# Fitting a nanobody to the acetylase RimI

This site asks a binder to handle grease and charge at once. Aromatic and aliphatic side chains lie among acids, bases and exposed backbone, so a partner must cover nonpolar surface without leaving polar groups buried and unpaired. The target is the ribosomal protein S18 acetylase RimI from Bacillaceae, and the binder is a nanobody.

Target: MSYIIKKMTQKHAIEILTWKYEKPYDFYNNVLSGDALLELQNGSYRTVHSPTRELIGFFCFGSSAQVHSKNHKEIYKDNCLDIGIGMKPERTGQGNGHLFFANILQCIEEEFPKSVIRLTVASFNKRAIHLYEKFNFVQVHEFSNSRATFITMIKKK

Starting nanobody: QVQLQESGGGLVQTGGSLRLSCKASGRTSGTRAMAWSRQAPGKQREFVASIILSSGSTYYSGSVKGRFTVSRDNAKETVYLQMNDLKPEDSAVYYCAADKGGGIFGFSPEDEYWGRGTQVTVSS

Backbone model:
Amino acid sequence: MSYIIKKMTQKHAIEILTWKYEKPYDFYNNVLSGDALLELQNGSYRTVHSPTRELIGFFCFGSSAQVHSKNHKEIYKDNCLDIGIGMKPERTGQGNGHLFFANILQCIEEEFPKSVIRLTVASFNKRAIHLYEKFNFVQVHEFSNSRATFITMIKKK
Amino acid sequence: QVQLQESGGGLVQTGGSLRLSCKASGRTSGTRAMAWSRQAPGKQREFVASIILSSGSTYYSGSVKGRFTVSRDNAKETVYLQMNDLKPEDSAVYYCAADKGGGIFGFSPEDEYWGRGTQVTVSS
């Protein structure tokens, strides 16, 4: 069963920015601000909806999915399509990740069939890393900023 | 502008403990997280630990997890780093950082503030 992918709207951006995750995933909590609303509506974000049209998550592609650090240019110098994902907090930790990510990847591969897909994840997030490994992502770089240690992962063919 | 003052460094023997403090002052409103990094001679600065000020959630590098504990006292605008079971490889200048946030998936360097550091030396 396929999820429904739509362009980001201001209504959904406000909802997403108010989501609160349980520890330790509150690392990913956002702040409802004018700048965050502008970012979510910059054209690189999509919403993911259940077949019954419930908002269940979002994803982005391009530079919006990159994590800034002192070594930003070196970490991201290879020409890859960066992606980032976020599932509604109430759906996390309940075995929903595989279907969620599969639908997102299908959409991205259809829109960008020649791109090498890369993602960045905080190293503490073992749940997400395990999910990505099931989709043949492998670690390429490890780096830190002042908030955490991160890894980049690239999808193998 | 946020100003950060580290304290509590010093000389300690292998297996010992130290507690570092970092007091924030100035324009501290909007600070989302505070963190510790360290830099040994000839090495790049590396992440040690961070804490989200609103929730108290903590994050550690693999090299210190289980030995170091970061904590906060929001009323004093202070974060602490309790360092136990210290090893010679923990010797470094320890820097406090404050992060006012930015980006949906990332941290912006423009919102990052650093202290002057405090020296920790662990002898054999």

All structures and outcomes here are computed, not measured. Residues are numbered sequentially along each chain, not by an antibody scheme. Every mutation is made in the nanobody, and each mutant is compared with the parent, the best design so far.

## 1. What's the call on phenylalanine 107 to glycine: keep, cut, or indifferent?

Keep; predicted binding improves, and this mutant becomes the parent. In the CDR3 loop, Phe107 rests against the target's Asn145 and Arg147, whereas glycine only grazes His68. However, the nanobody's neighboring Gly106 gains a backbone hydrogen bond with His68. Added flexibility may let the loop settle better.

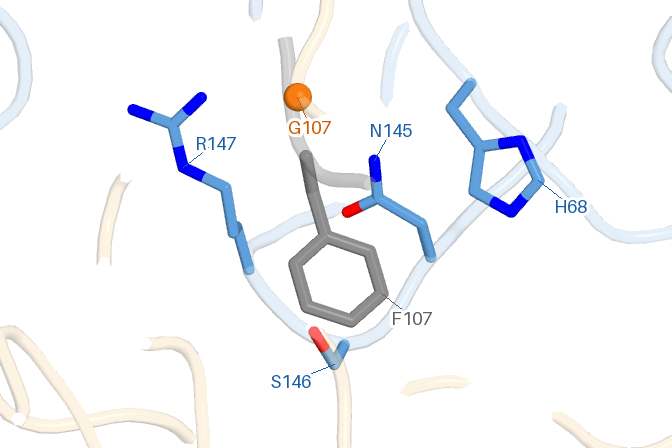
Phenylalanine 107 to glycine near His68, Asn145 and Arg147, with the old side chain gray, the new one orange and target residues blue. Only one of the repeated predictions is pictured each time, with dashes for its possible hydrogen bonds; some don't hold up in repeat predictions, and the text doesn't count them.

## 2. Does serine 108 to arginine reduce binding to the target?

No, it increases predicted binding, and the mutation is carried forward. Ser108 in CDR3 only brushes the target's His68. The long, positive arginine reaches the target's Asp35 and forms a salt bridge, the likely source of the gain.

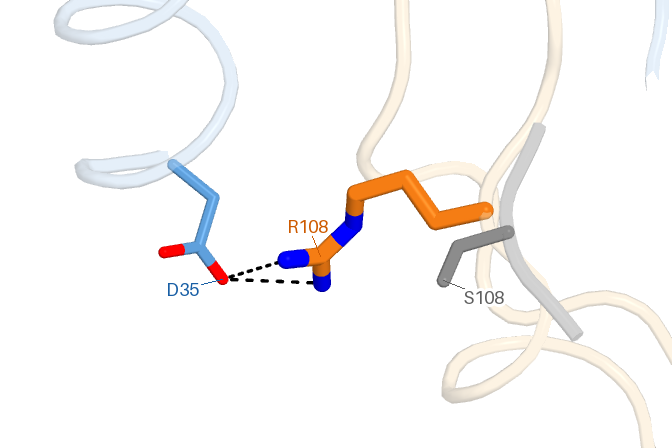
Serine 108 to arginine beside the target's Asp35.

## 3. Suppose someone swapped serine 55 to tryptophan. Would that be an upgrade?

No, a predicted downgrade. Ser55 in CDR2 hydrogen-bonds to the target's Asp26 and, through its backbone, to Lys23. Tryptophan loses these bonds and makes little contact in return, suggesting that this polar spot suits a small hydroxyl better than a bulky ring.

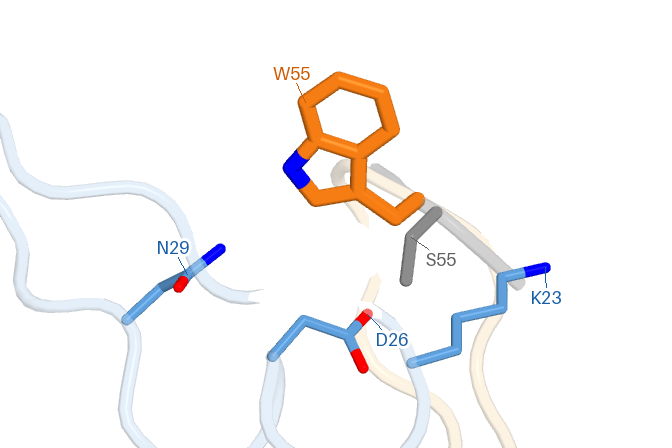
Serine 55 to tryptophan near the target's Lys23, Asp26 and Asn29.

## 4. Phenylalanine 105 to glutamate: keep, cut, or indifferent?

Cut; modelled binding worsens sharply. Phe105 in CDR3 nestles against the target's Tyr45, Phe58, Cys60, Gly84 and Ile85. Glutamate scarcely engages this pocket, and the nanobody's Gly106 loses its bond to His68. A carboxylate is costly to strip of water, and these largely nonpolar surroundings probably offer no compensation.

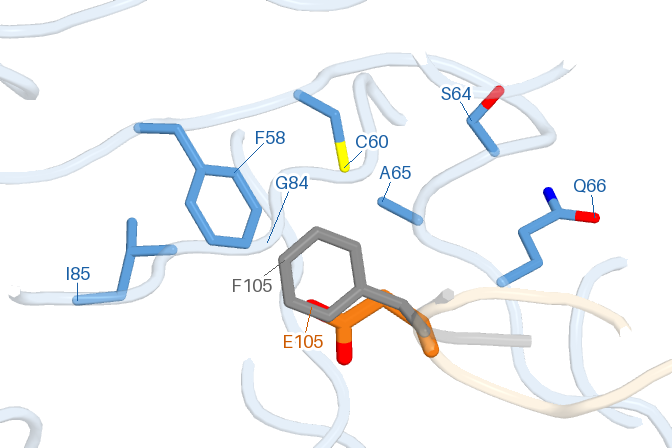
Phenylalanine 105 to glutamate near the target's Phe58, Cys60, Gly84 and Ile85.

## 5. Does proline 109 to tyrosine weaken binding?

Yes, the predicted loss is large. Pro109 in CDR3 lies against the target's His68, which tyrosine hardly reaches. Contacts shift elsewhere too, with the nanobody's Ile104 leaving the target's Ala36. Proline restricts the backbone, so it may be holding the loop in a useful shape.

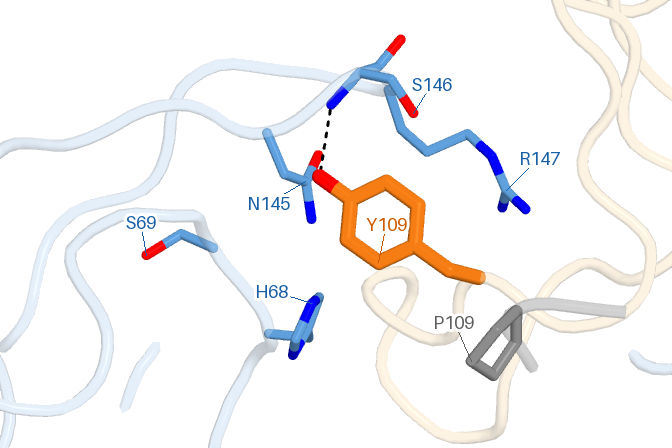
Proline 109 to tyrosine near the target's His68 and Ser69, with the old binder laid onto the new pose.

## 6. Would isoleucine 104 to histidine be an upgrade?

No, it is computed to be a downgrade. Ile104 in CDR3 fits against the target's Ala36, Glu39, Leu40, Tyr45 and Phe58, and its backbone hydrogen-bonds to Glu39. Histidine retains only Phe58, and a new hydrogen bond to the target's Asn30 apparently cannot repay the lost packing.

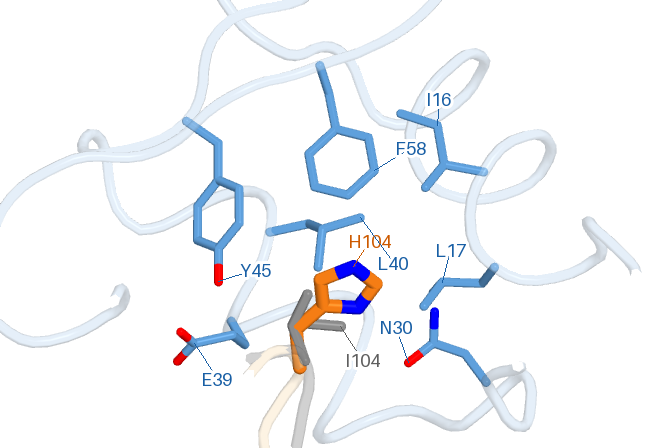
Isoleucine 104 to histidine among the target's Asn30, Glu39, Leu40, Tyr45 and Phe58.

## 7. What's the call on isoleucine 104 to valine: keep, cut, or indifferent?

Indifferent; predicted binding is flat, so isoleucine stays. Valine, a carbon shorter, gives up the target's Phe58 but preserves the remaining packing and the backbone bond to Glu39. A branched hydrocarbon seems to matter more here than its exact length.

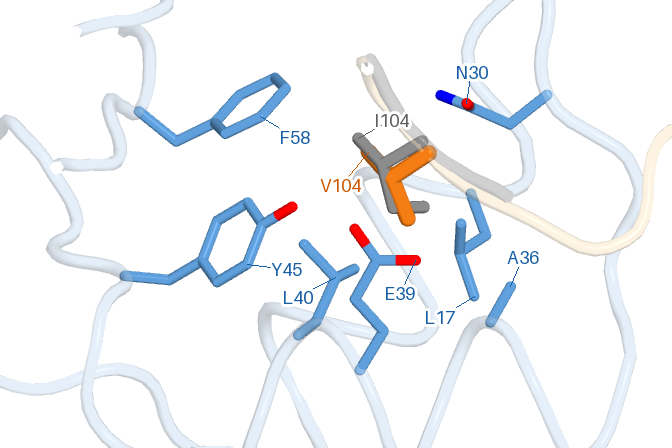
Isoleucine 104 to valine among the target's Ala36, Glu39, Leu40, Tyr45 and Phe58.

## 8. Does tyrosine 59 to phenylalanine reduce binding?

No, modelled binding holds, and the parent is unchanged. Tyr59 in CDR2 hydrogen-bonds to the target's Asp26 and to the backbone of Pro24 and Phe27. Phenylalanine forfeits these bonds but still sits against Pro24, Phe27 and Phe124 of the target, so the ring probably supplies most of the benefit.

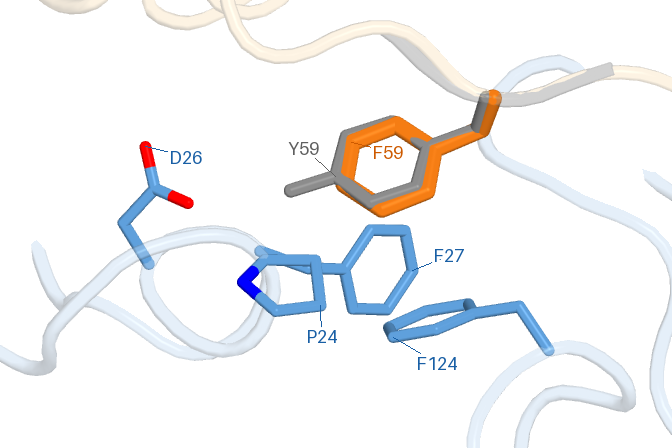
Tyrosine 59 to phenylalanine beside the target's Pro24, Asp26, Phe27 and Phe124.

## 9. Suppose serine 50 to aspartate went in. Would binding benefit?

No, the prediction is a downgrade. Ser50 in CDR2 hydrogen-bonds to the backbone of the target's Arg147. Aspartate trades this for a salt bridge with the same residue, while the nanobody's Ile104 loses its bond to Glu39. Burying the charge and disturbing the fit may cost more than the pairing returns.

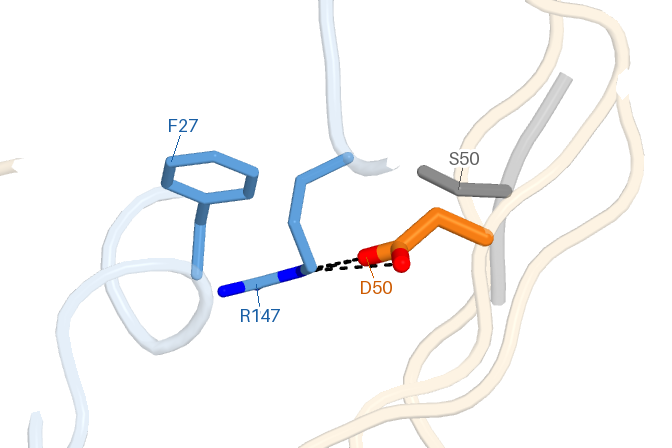
Serine 50 to aspartate near the target's Phe27 and Arg147.

## 10. Tyrosine 59 to arginine: keep, cut, or indifferent?

Cut; computed binding worsens. Arginine still touches the target's Phe124 but loses tyrosine's hydrogen bonds and its packing with Pro24 and Phe27. Since phenylalanine does without those bonds, the missing ring or the added charge is the likelier cause.

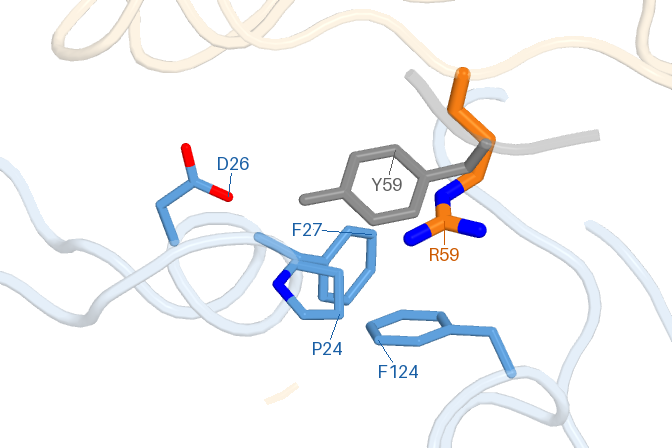
Tyrosine 59 to arginine beside the target's Pro24, Asp26, Phe27 and Phe124.

## 11. Does isoleucine 104 to aspartate reduce binding?

Yes, it greatly reduces predicted binding. Isoleucine's packing and backbone bond disappear, and aspartate merely skims the target's Tyr28 and Asn30. A negative charge is probably unwelcome in a greasy patch bordered by the target's Glu39. Of the replacements tried here, only nonpolar valine is tolerated.

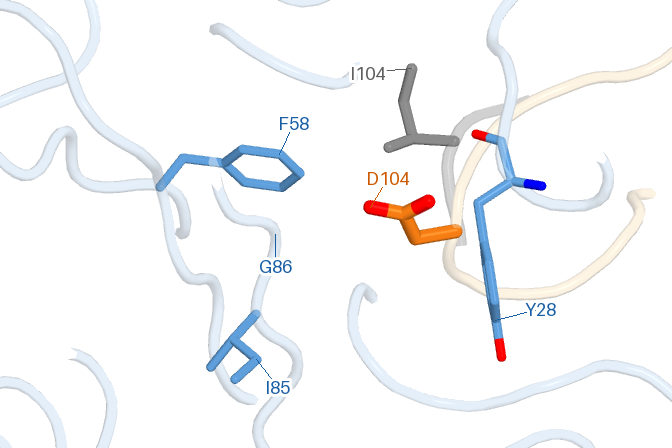
Isoleucine 104 to aspartate near the target's Tyr28, Phe58, Ile85 and Gly86, with the old binder laid onto the new pose.

## 12. Would swapping arginine 108 to alanine be an upgrade?

No, a modelled downgrade. The salt bridge to the target's Asp35 vanishes, and alanine finds no lasting contact. Both serine and alanine fall short of arginine, which supports the idea that this position rewards reach and positive charge.

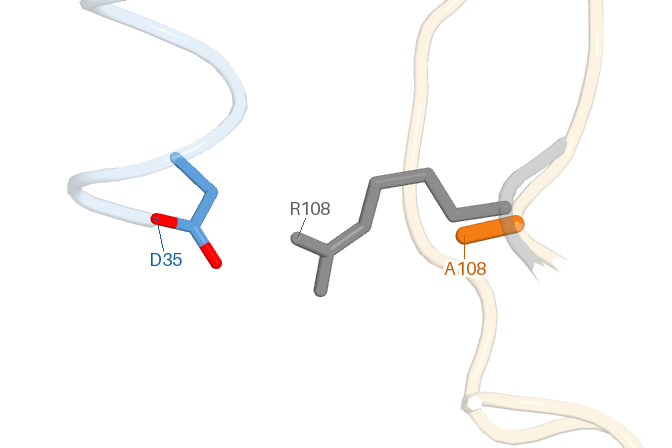
Arginine 108 to alanine beside the target's Asp35.

## 13. What's the call on isoleucine 52 to valine: keep, cut, or indifferent?

Indifferent; expected binding is level, and isoleucine remains. In the parent, this CDR2 residue only brushes the target's Asp26 and Phe27. Valine does likewise and also grazes Arg147, so trimming the side chain seems to sacrifice little.

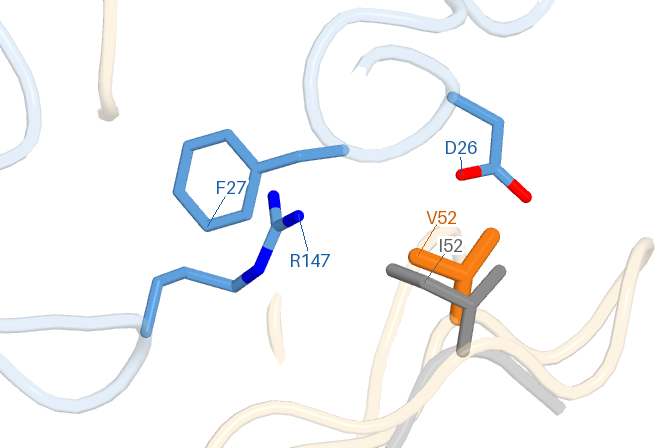
Isoleucine 52 to valine near the target's Asp26, Phe27 and Arg147.

## 14. Does alanine 35 to valine weaken binding?

Yes, by a wide margin in the prediction. Either side chain at this CDR1 position makes only glancing contact with the target's Ser146, so direct contacts do not explain the loss. The nanobody's Ser50 and Tyr59 lose hydrogen bonds to the target's backbone, hinting that extra bulk shifts the surrounding structure.

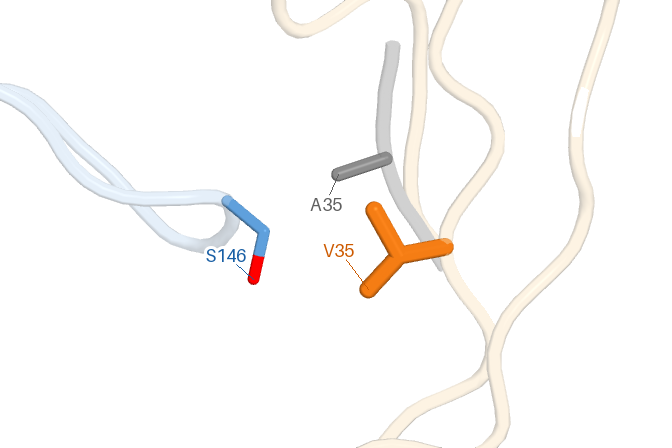
Alanine 35 to valine near the target's Ser146.

## 15. Suppose someone tried isoleucine 52 to leucine. Would that be an upgrade?

No, the prediction is more of a wash, and the parent stands. Leucine settles against the target's Asp26, which isoleucine touches only lightly, but brings no clear gain. This position appears to accept any of the branched aliphatic side chains.

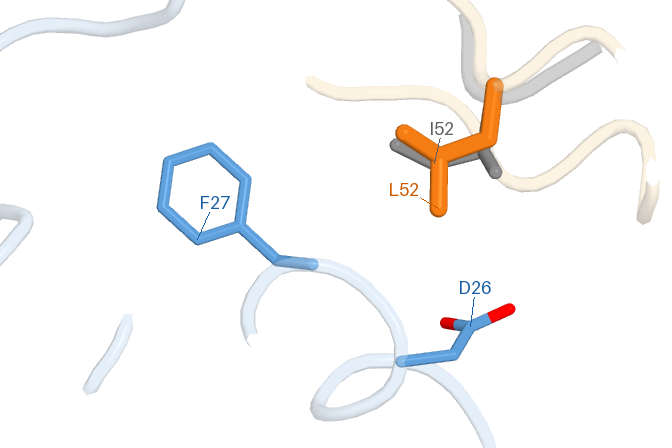
Isoleucine 52 to leucine near the target's Asp26 and Phe27.

## 16. Alanine 33 to isoleucine: keep, cut, or indifferent?

Keep; predicted binding improves, and this mutant becomes the parent. Ala33 in CDR1 has no stable contact, whereas isoleucine reaches the target's Arg147, whose long side chain offers hydrocarbon surface as well as charge. The nanobody's Arg32 also ends its close, like-charged approach to Arg147 and hydrogen-bonds to the backbone of the target's Asp26. Both effects may contribute.

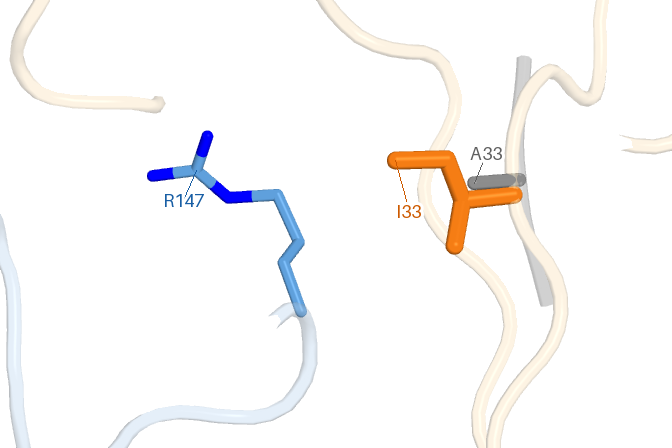
Alanine 33 to isoleucine beside the target's Arg147.

## The resulting design

The best design combines phenylalanine 107 to glycine, serine 108 to arginine and alanine 33 to isoleucine. It is predicted to bind far better than the starting nanobody, with a confidently modelled interface.

Final nanobody: QVQLQESGGGLVQTGGSLRLSCKASGRTSGTRIMAWSRQAPGKQREFVASIILSSGSTYYSGSVKGRFTVSRDNAKETVYLQMNDLKPEDSAVYYCAADKGGGIFGGRPEDEYWGRGTQVTVSS

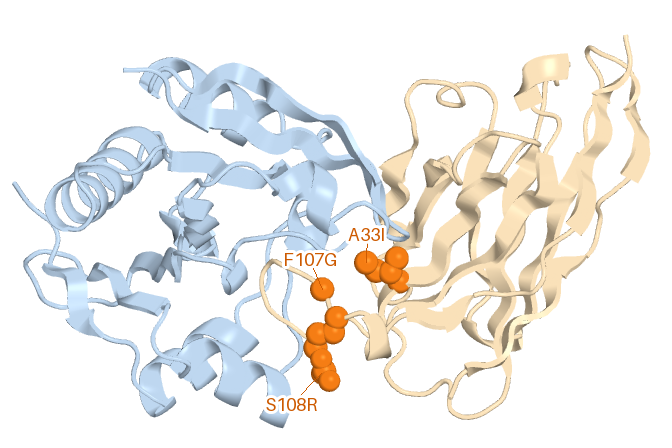
The whole final complex, with the target pale blue, the nanobody pale orange and the side chains that differ from the start as orange spheres.

## What does this target want from a binder?

The predictions favor a nonpolar anchor in CDR3: isoleucine or valine at 104 against the target's Leu40 and Tyr45, and phenylalanine at 105 against its Phe58 and Ile85. Further along the loop, they favor glycine at 107, proline at 109, and arginine at 108 to pair with the target's Asp35.

Elsewhere on the nanobody, they favor an aromatic ring at 59, hydrogen-bonding serines at 50 and 55, and isoleucine at 33 against the target's Arg147. Position 52 tolerates isoleucine, valine or leucine.

They disfavor acids at 104 and 105, histidine at 104, arginine at 59, and added bulk at 35, 55 and 109. Aspartate at 50 is also disfavored, even though it forms a salt bridge.